Nanobody edits against ribonuclease P protein

The target is the ribonuclease P protein component from Bacillota, possibly one domain of it: MTFIKGLRLNKEFAEVYNKGGSVVNRFLVLYYLPKDQEYTRVGFSVGKKFGNAVKRNRMKRILREICRLHMKQINKGFNCIIIARPRGAGENYQTIEKSFLKLADKARLLRKEMLDCEIPSDSGDPVLS

The starting nanobody, numbered sequentially like the target and not by an antibody scheme: QVQLVETGGGLVQPGGSLKLSCAASGSTSGINTMGWYRQAPGKQRELVATMFDGGDTYSEDSVKGRFTISRDNAKNTVYLQMNSLKPEDTAVYYCNAKDPSEERGDYWGQGTQVTVSS

Predicted structure:
Amino acid sequence: MTFIKGLRLNKEFAEVYNKGGSVVNRFLVLYYLPKDQEYTRVGFSVGKKFGNAVKRNRMKRILREICRLHMKQINKGFNCIIIARPRGAGENYQTIEKSFLKLADKARLLRKEMLDCEIPSDSGDPVLS
Amino acid sequence: QVQLVETGGGLVQPGGSLKLSCAASGSTSGINTMGWYRQAPGKQRELVATMFDGGDTYSEDSVKGRFTISRDNAKNTVYLQMNSLKPEDTAVYYCNAKDPSEERGDYWGQGTQVTVSS
Repeated sequence: MTFIKGLRLNKEFAEVYNKGGSVVNRFLVLYYLPKDQEYTRVGFSVGKKFGNAVKRNRMKRILREICRLHMKQINKGFNCIIIARPRGAGENYQTIEKSFLKLADKARLLRKEMLDCEIPSDSGDPVLS
Repeated sequence: QVQLVETGGGLVQPGGSLKLSCAASGSTSGINTMGWYRQAPGKQRELVATMFDGGDTYSEDSVKGRFTISRDNAKNTVYLQMNSLKPEDTAVYYCNAKDPSEERGDYWGQGTQVTVSS
């Protein structure tokens, strides 16, 4: 079951921009809005200031792939917008991925899997997966 | 640094029309949305309509069909055509612009009063 869906409606974008919180770093801006839902919706924005259509489409593909590969780590119950800042033009996948993970952590969008895999007890209790 | 100037407010009778204008100046190339908000006395500021960078729009249900947001990209200006005005539309109307490429990229105008009264 996927927990990640795309933002599609102008109403959804407007709501996140109007009511959501935001975090920013060198390459990305992340808007996020808690929702009472069993999934998270993610929209992407790469403005004309970023570069030509080829560069903008490449960055959108990078952001989509980052979200796809990390979807198990992303909390459900949010509508989000990820915006690529022009300073990120020309940066590679790994740099943008690191930037995204730092922002997502700051916004508390990353699941805390460590509760299930926290330091094993010396008593021999089973480690949860 | 973006400056927003609203014009076009005033006193109008119920059923009347007004057209608000918001001119953006300064470092406007990073703006990805412009929109209109309103605040009636004793109430929270609320979204009215949004214009996205690609030309798509959104309007709240309370004004849908009566208010139309539009733009003139050559002048960095958005408009709010307000038709079939009701007393409940009385508020200060604020223009907003968001530039997510900037840390402080949330800009507001000073507001323009719209009063709908017989």

All structures and binding effects here come from computation, not measurement.

E103->W on the target: predicted impairment, and a large one. In the starting design, binder E103 in CDR3 only grazes target V24 and R85. With tryptophan there, the nanobody cannot be placed reliably. The added bulk or the loss of a negative charge near an arginine may be responsible. The start remains the working design.

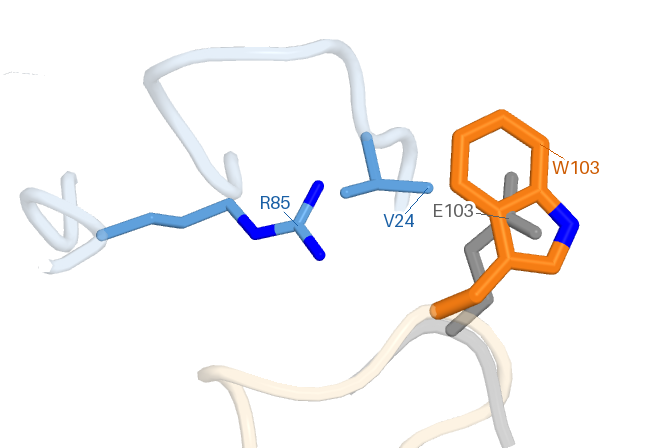
E103->W beside target V24 and R85, with the old side chain gray, the new one orange and target residues blue. The close-ups each come from a single predicted structure, whose polar contacts are dashed; the text counts only contacts that most of the models share.

In simulations of the complex, the S29->D + D53->E + P100->V variant is predicted to bind more favorably than the working design. In CDR1, D29 hydrogen-bonds to target K49 as serine did, now through the backbone. In CDR2, D53 only brushed target K48, whereas the longer E53 rests against target G47. In CDR3, V100 keeps proline's hydrophobic contact with target V29 and I83 and adds a backbone hydrogen bond to target R85, plausibly because valine has the amide hydrogen that proline lacks. Binder N32 also gains a hydrogen bond to target S45. No single edit can take the credit, and all three are carried forward.

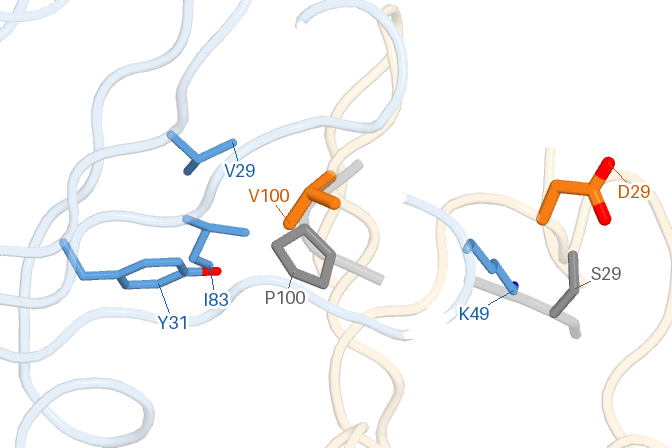
P100->V and S29->D with target V29, Y31, K49 and I83.

When T28->I is introduced, the modelled complex is tighter. This CDR1 position gives up a backbone hydrogen bond to target K49, and isoleucine finds no lasting contact of its own. Hydrogen bonds also disappear from binder D29 to target K49 and from binder N32 to target Y17 and S45. In exchange, binder D29 and D99 form salt bridges with target K48 and K49, respectively. The benefit seems indirect, perhaps a loop adjustment that pairs these charges. The edit is kept.

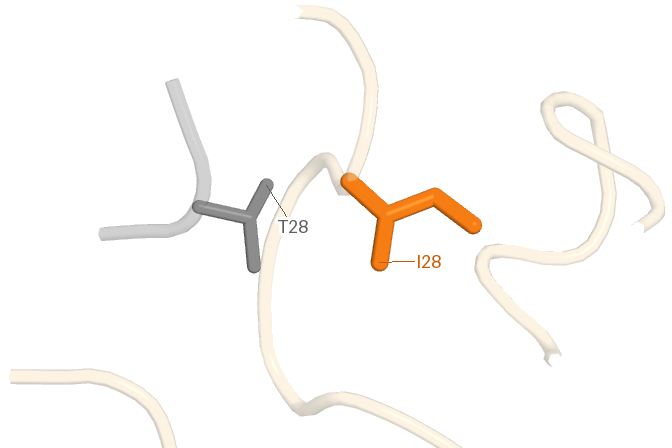
T28->I, with the old binder laid onto the new pose and no target residue near enough to draw.

Here G30->P is examined. Predicted binding is greatly diminished by it. Binder G30 in CDR1 lies at the fringe of target K48 and K49, and the variant has no dependable pose. Glycine allows backbone angles that proline forbids, so the loop may need that freedom. G30 stays.

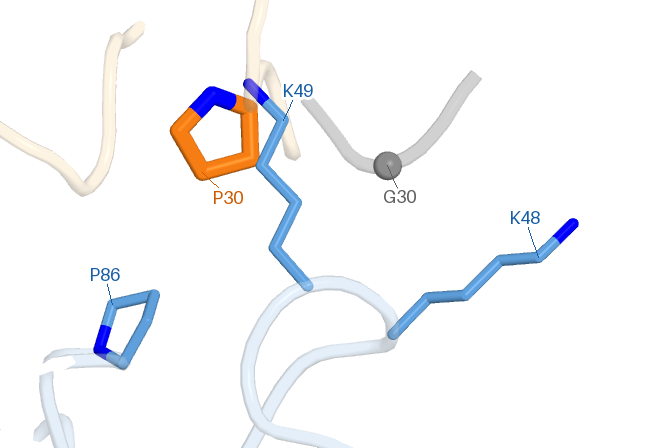
G30->P laid onto the earlier design's pose, with target K48, K49 and P86.

Note on G30->S + T33->A + Y58->T: predicted binding goes down sharply. Besides replacing the glycine, these edits shorten binder T33, which lies against target Y17, and remove the CDR2 ring that covers target N10, K11 and A14. Lost coverage of that target helix is a plausible cause, but the complex is too uncertain to read and the edits cannot be separated. None is kept.

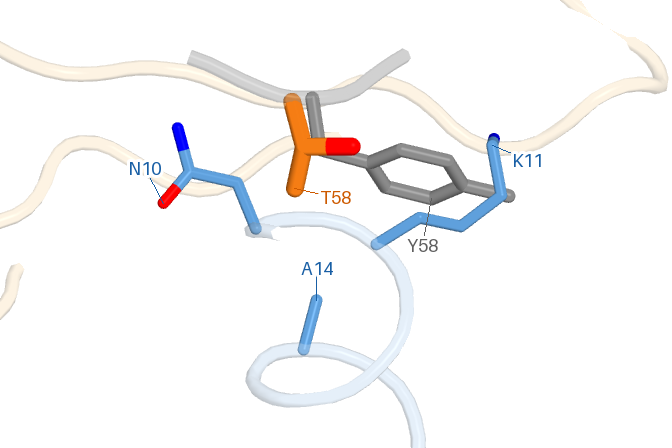
Y58->T with target N10, K11 and A14.

T33->S + T50->D + T57->N on the target: severe impairment expected. In the working design, T33 meets target Y17, while in CDR2 T50 skims target A14 and T57 makes a backbone hydrogen bond to target N10. No trustworthy arrangement emerges for the variant. A charge beside the small, nonpolar A14 could be costly, although any of the edits may contribute. All are dropped.

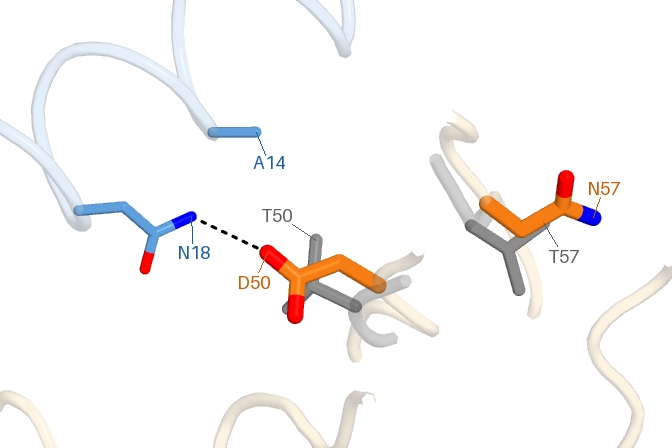
T57->N and T50->D with target A14 and N18.

In simulations, the D99->E variant is computed to bind far less favorably than the working design. Binder D99 in CDR3 forms a salt bridge with target K49. Glutamate keeps the charge and adds just one methylene, yet the binding mode becomes unclear. This suggests that side-chain length and shape matter here, and that charge alone is not enough. D99 stays.

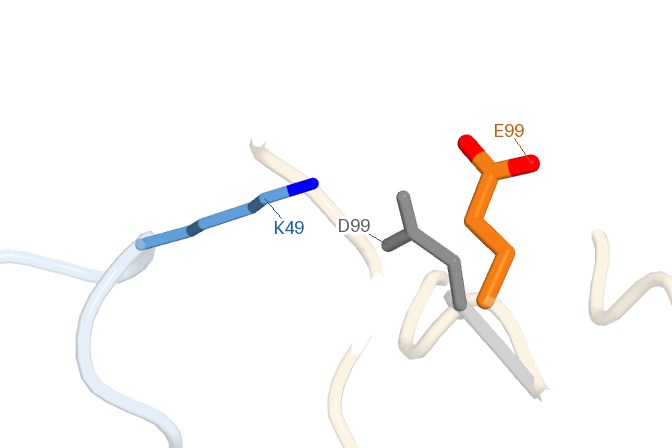
D99->E laid onto the earlier design's pose, with target K49.

When S101->K is introduced, the complex is predicted to be weaker. Binder S101 in CDR3 hydrogen-bonds to target K49 and sits against target P86, whereas lysine only just reaches target R85. The salt bridges to target K48 and K49 vanish, as does the contact of binder T33 with target Y17. New hydrogen bonds from binder D29 to target K49, and from binder N32 and K98 to target Y17, apparently do not compensate. A long, positive side chain probably suits this basic patch poorly, and the edit is dropped.

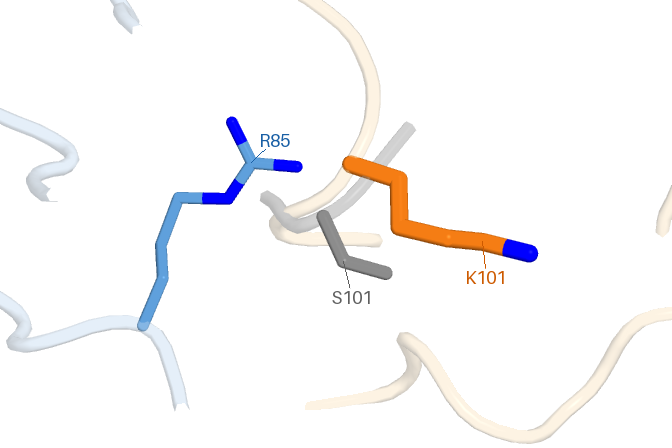
S101->K near target R85, with the old binder laid onto the new pose.

Here D56->Y is examined. Computed binding is much diminished by it. Binder D56 in CDR2 has only a glancing contact with target N10, and the variant settles into no clear position. So light a contact does not explain so large a loss. D56 stays.

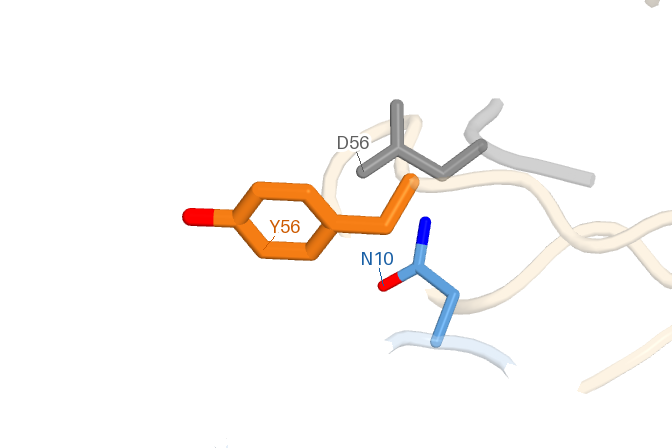
D56->Y with target N10.

Note on F52->L + D56->Y + V100->E: expected binding goes down steeply. In the working design, the CDR2 ring of F52 nestles among target N10, F13, A14 and Y17, and V100 covers target V29 and I83. The variant gives no usable picture of the interface. Losing the ring and placing a charge on a hydrophobic patch both look unfavorable, but D56->Y is already very damaging alone, so their costs are unknown. The working design is unchanged.

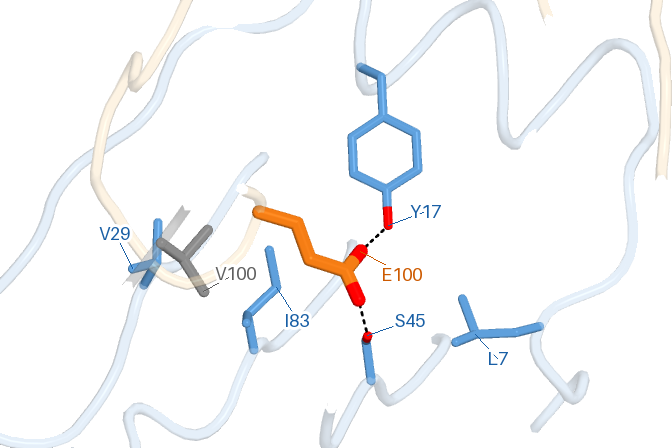
V100->E with target L7, Y17, V29, S45 and I83.

D99->Y on the target: major impairment predicted. Tyrosine loses aspartate's salt bridge to target K49 and makes no stable contact in its place. The nanobody shifts, and the bridge from binder D29 to target K48 goes too. With glutamate also disfavored, the position appears to prefer a short acidic side chain. D99 is retained.

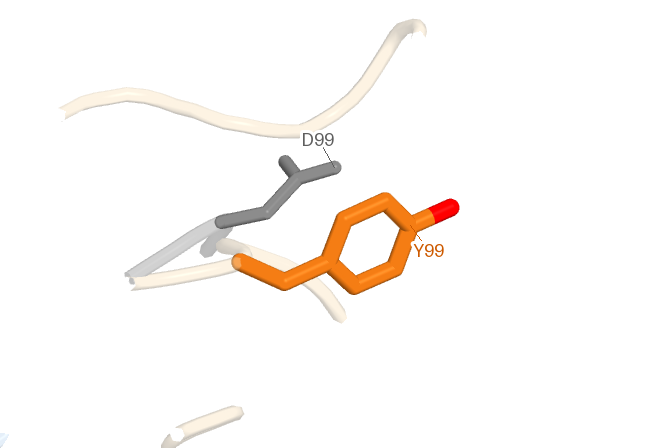
D99->Y, with the old binder laid onto the new pose and no target residue close enough to show.

In simulations, the T33->P variant is predicted to bind more favorably than the working design. Proline in CDR1 lies against target Y17, as threonine did. Binder K98 gains contact with target Y31, while binder D29 loses its salt bridge to target K48, which therefore seems dispensable. Proline's nonpolar ring pairs well with aromatic rings and may also steady the loop. The edit joins the working design.

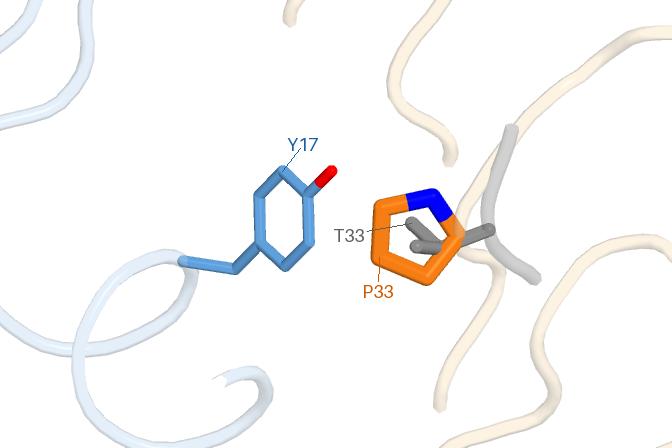
T33->P with target Y17.

When T50->M is introduced, the modelled complex is about as tight as before. Where threonine scarcely reached target A14, methionine presses against both A14 and Y17. Binder E103 gains contact with target V24, but binder V100 loses contact with target V29. These changes may cancel out, so filling more space brings no clear benefit. T50 stays.

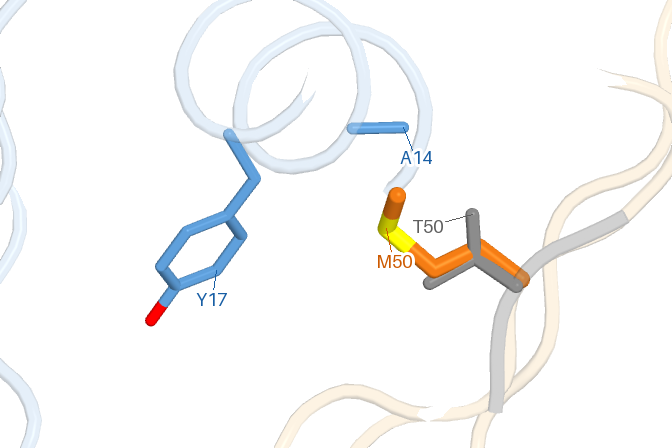
T50->M with target A14 and Y17.

Here K98->S is examined. Predicted binding is strongly diminished by it. Binder K98 in CDR3 lies along target Y17 and Y31, while serine holds no lasting contact. The pose moves, and binder S101 comes away from target P86. Lysine's long hydrocarbon stem probably supplies a surface for the tyrosines that serine is too short to offer. K98 stays.

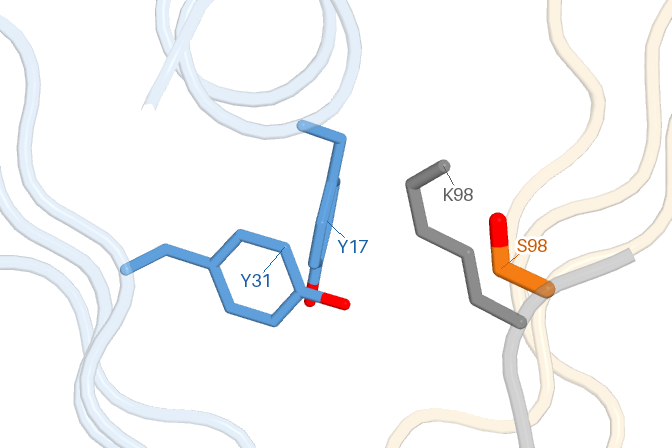
K98->S with target Y17 and Y31.

Note on Y58->T, now alone: computed binding goes down a long way. Threonine still meets target N10 and K11 but no longer reaches A14. Binder T50 picks up target A14, binder D56 hydrogen-bonds to target N10, and binder D61 forms a salt bridge with target K11. Against that, the hydrogen bonds from binder E53 to the backbone of target K48 and from binder T57 to target N10 are lost, along with the contact of binder K98 with target Y31. The aromatic ring may help seat the whole nanobody, and it is retained.

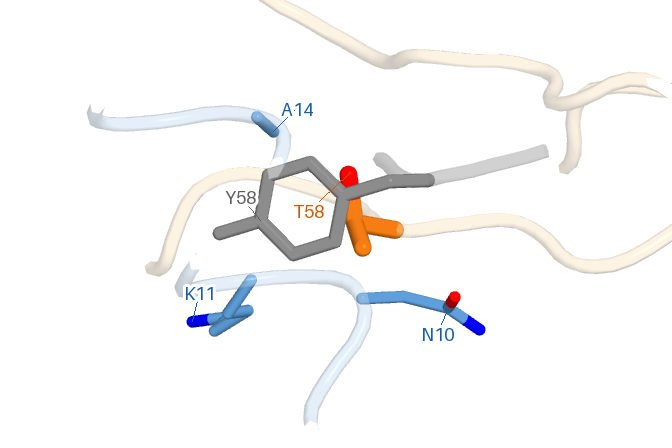
Y58->T as a single edit, with target N10, K11 and A14.

T57->A on the target: predicted impairment. The backbone hydrogen bond to target N10 survives, so the local contact does not explain the result. Farther away, binder K98 loses target Y31, and binder V100 loses target V29 and its hydrogen bond to target R85. Binder S101 bonds to R85 instead, and binder D29 and E103 gain contact with target K49 and V24, respectively. Threonine's branched side chain may support the shape of CDR2. T57 stays.

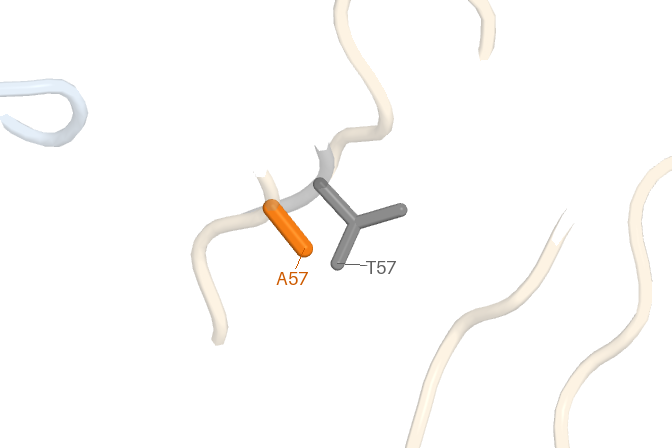
T57->A, with no target residue near enough to draw.

In simulations, the D29->E + F52->L + K98->V variant is predicted to bind far less favorably than the working design. Binder D29 is by now only lightly in touch with target K49, but F52 covers the target helix from N10 to Y17, and K98 meets target Y17 and Y31. The variant's placement is unresolved. Shortening K98 echoes the serine result, though no edit is isolated here. None is kept.

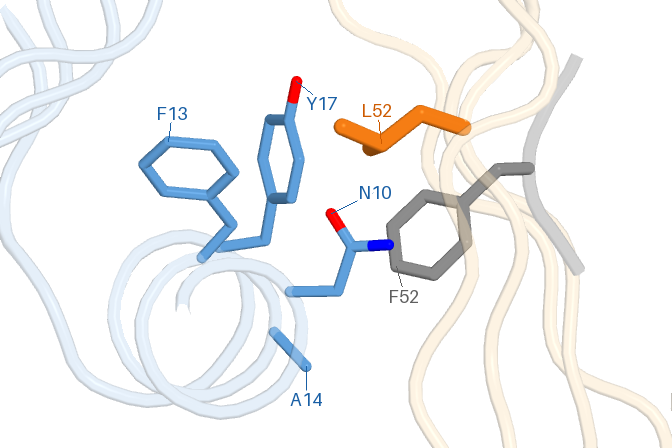
F52->L with target N10, F13, A14 and Y17.

The best design overall carries T28->I + S29->D + T33->P + D53->E + P100->V. It is predicted to bind far better than the start, with moderate confidence in its modelled interface.

Its sequence: QVQLVETGGGLVQPGGSLKLSCAASGSIDGINPMGWYRQAPGKQRELVATMFEGGDTYSEDSVKGRFTISRDNAKNTVYLQMNSLKPEDTAVYYCNAKDVSEERGDYWGQGTQVTVSS

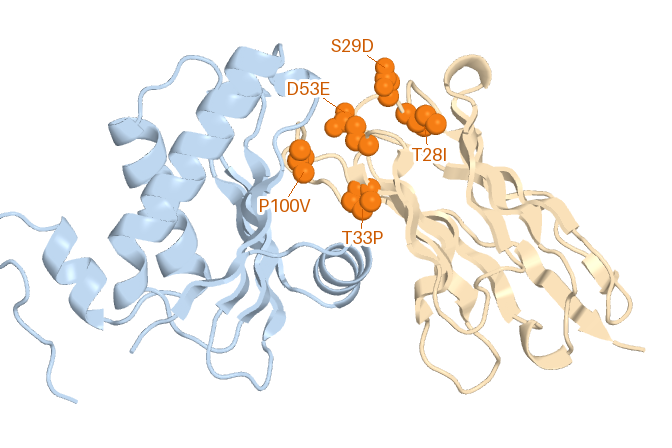
The whole final complex, with the target pale blue, the binder pale orange and side chains that differ from the start as orange spheres.

The predictions favor a binder that covers the target helix around N10 to N18 with rings: Y58 over target N10, K11 and A14, P33 against target Y17, and F52 among target N10, F13, A14 and Y17. The case for F52 rests on its contacts, since it is never edited alone. Binder T57 holds target N10 through a backbone hydrogen bond and fares better than alanine. Framework Y37 and L47 meet target N18 but are untested.

Across the neighboring surface, the favored design has a long side chain at binder 98 for target Y17 and Y31, and a small polar one at 101 beside target P86. It also has a nonpolar valine at 100, which covers target V29 and I83 and bonds through the backbone to R85, and a glutamate at 53 against target G47 and K48, although these two are supported only jointly with binder D29. Isoleucine at binder 28 and aspartate at 99 are preferred even though neither is among the final design's main contacts.

The predictions argue against shrinking binder Y58 or K98, putting lysine at 101 near the target's basic patch, placing proline at 30, enlarging D99, and trading the peripheral acids D56 and E103 for bulky aromatics.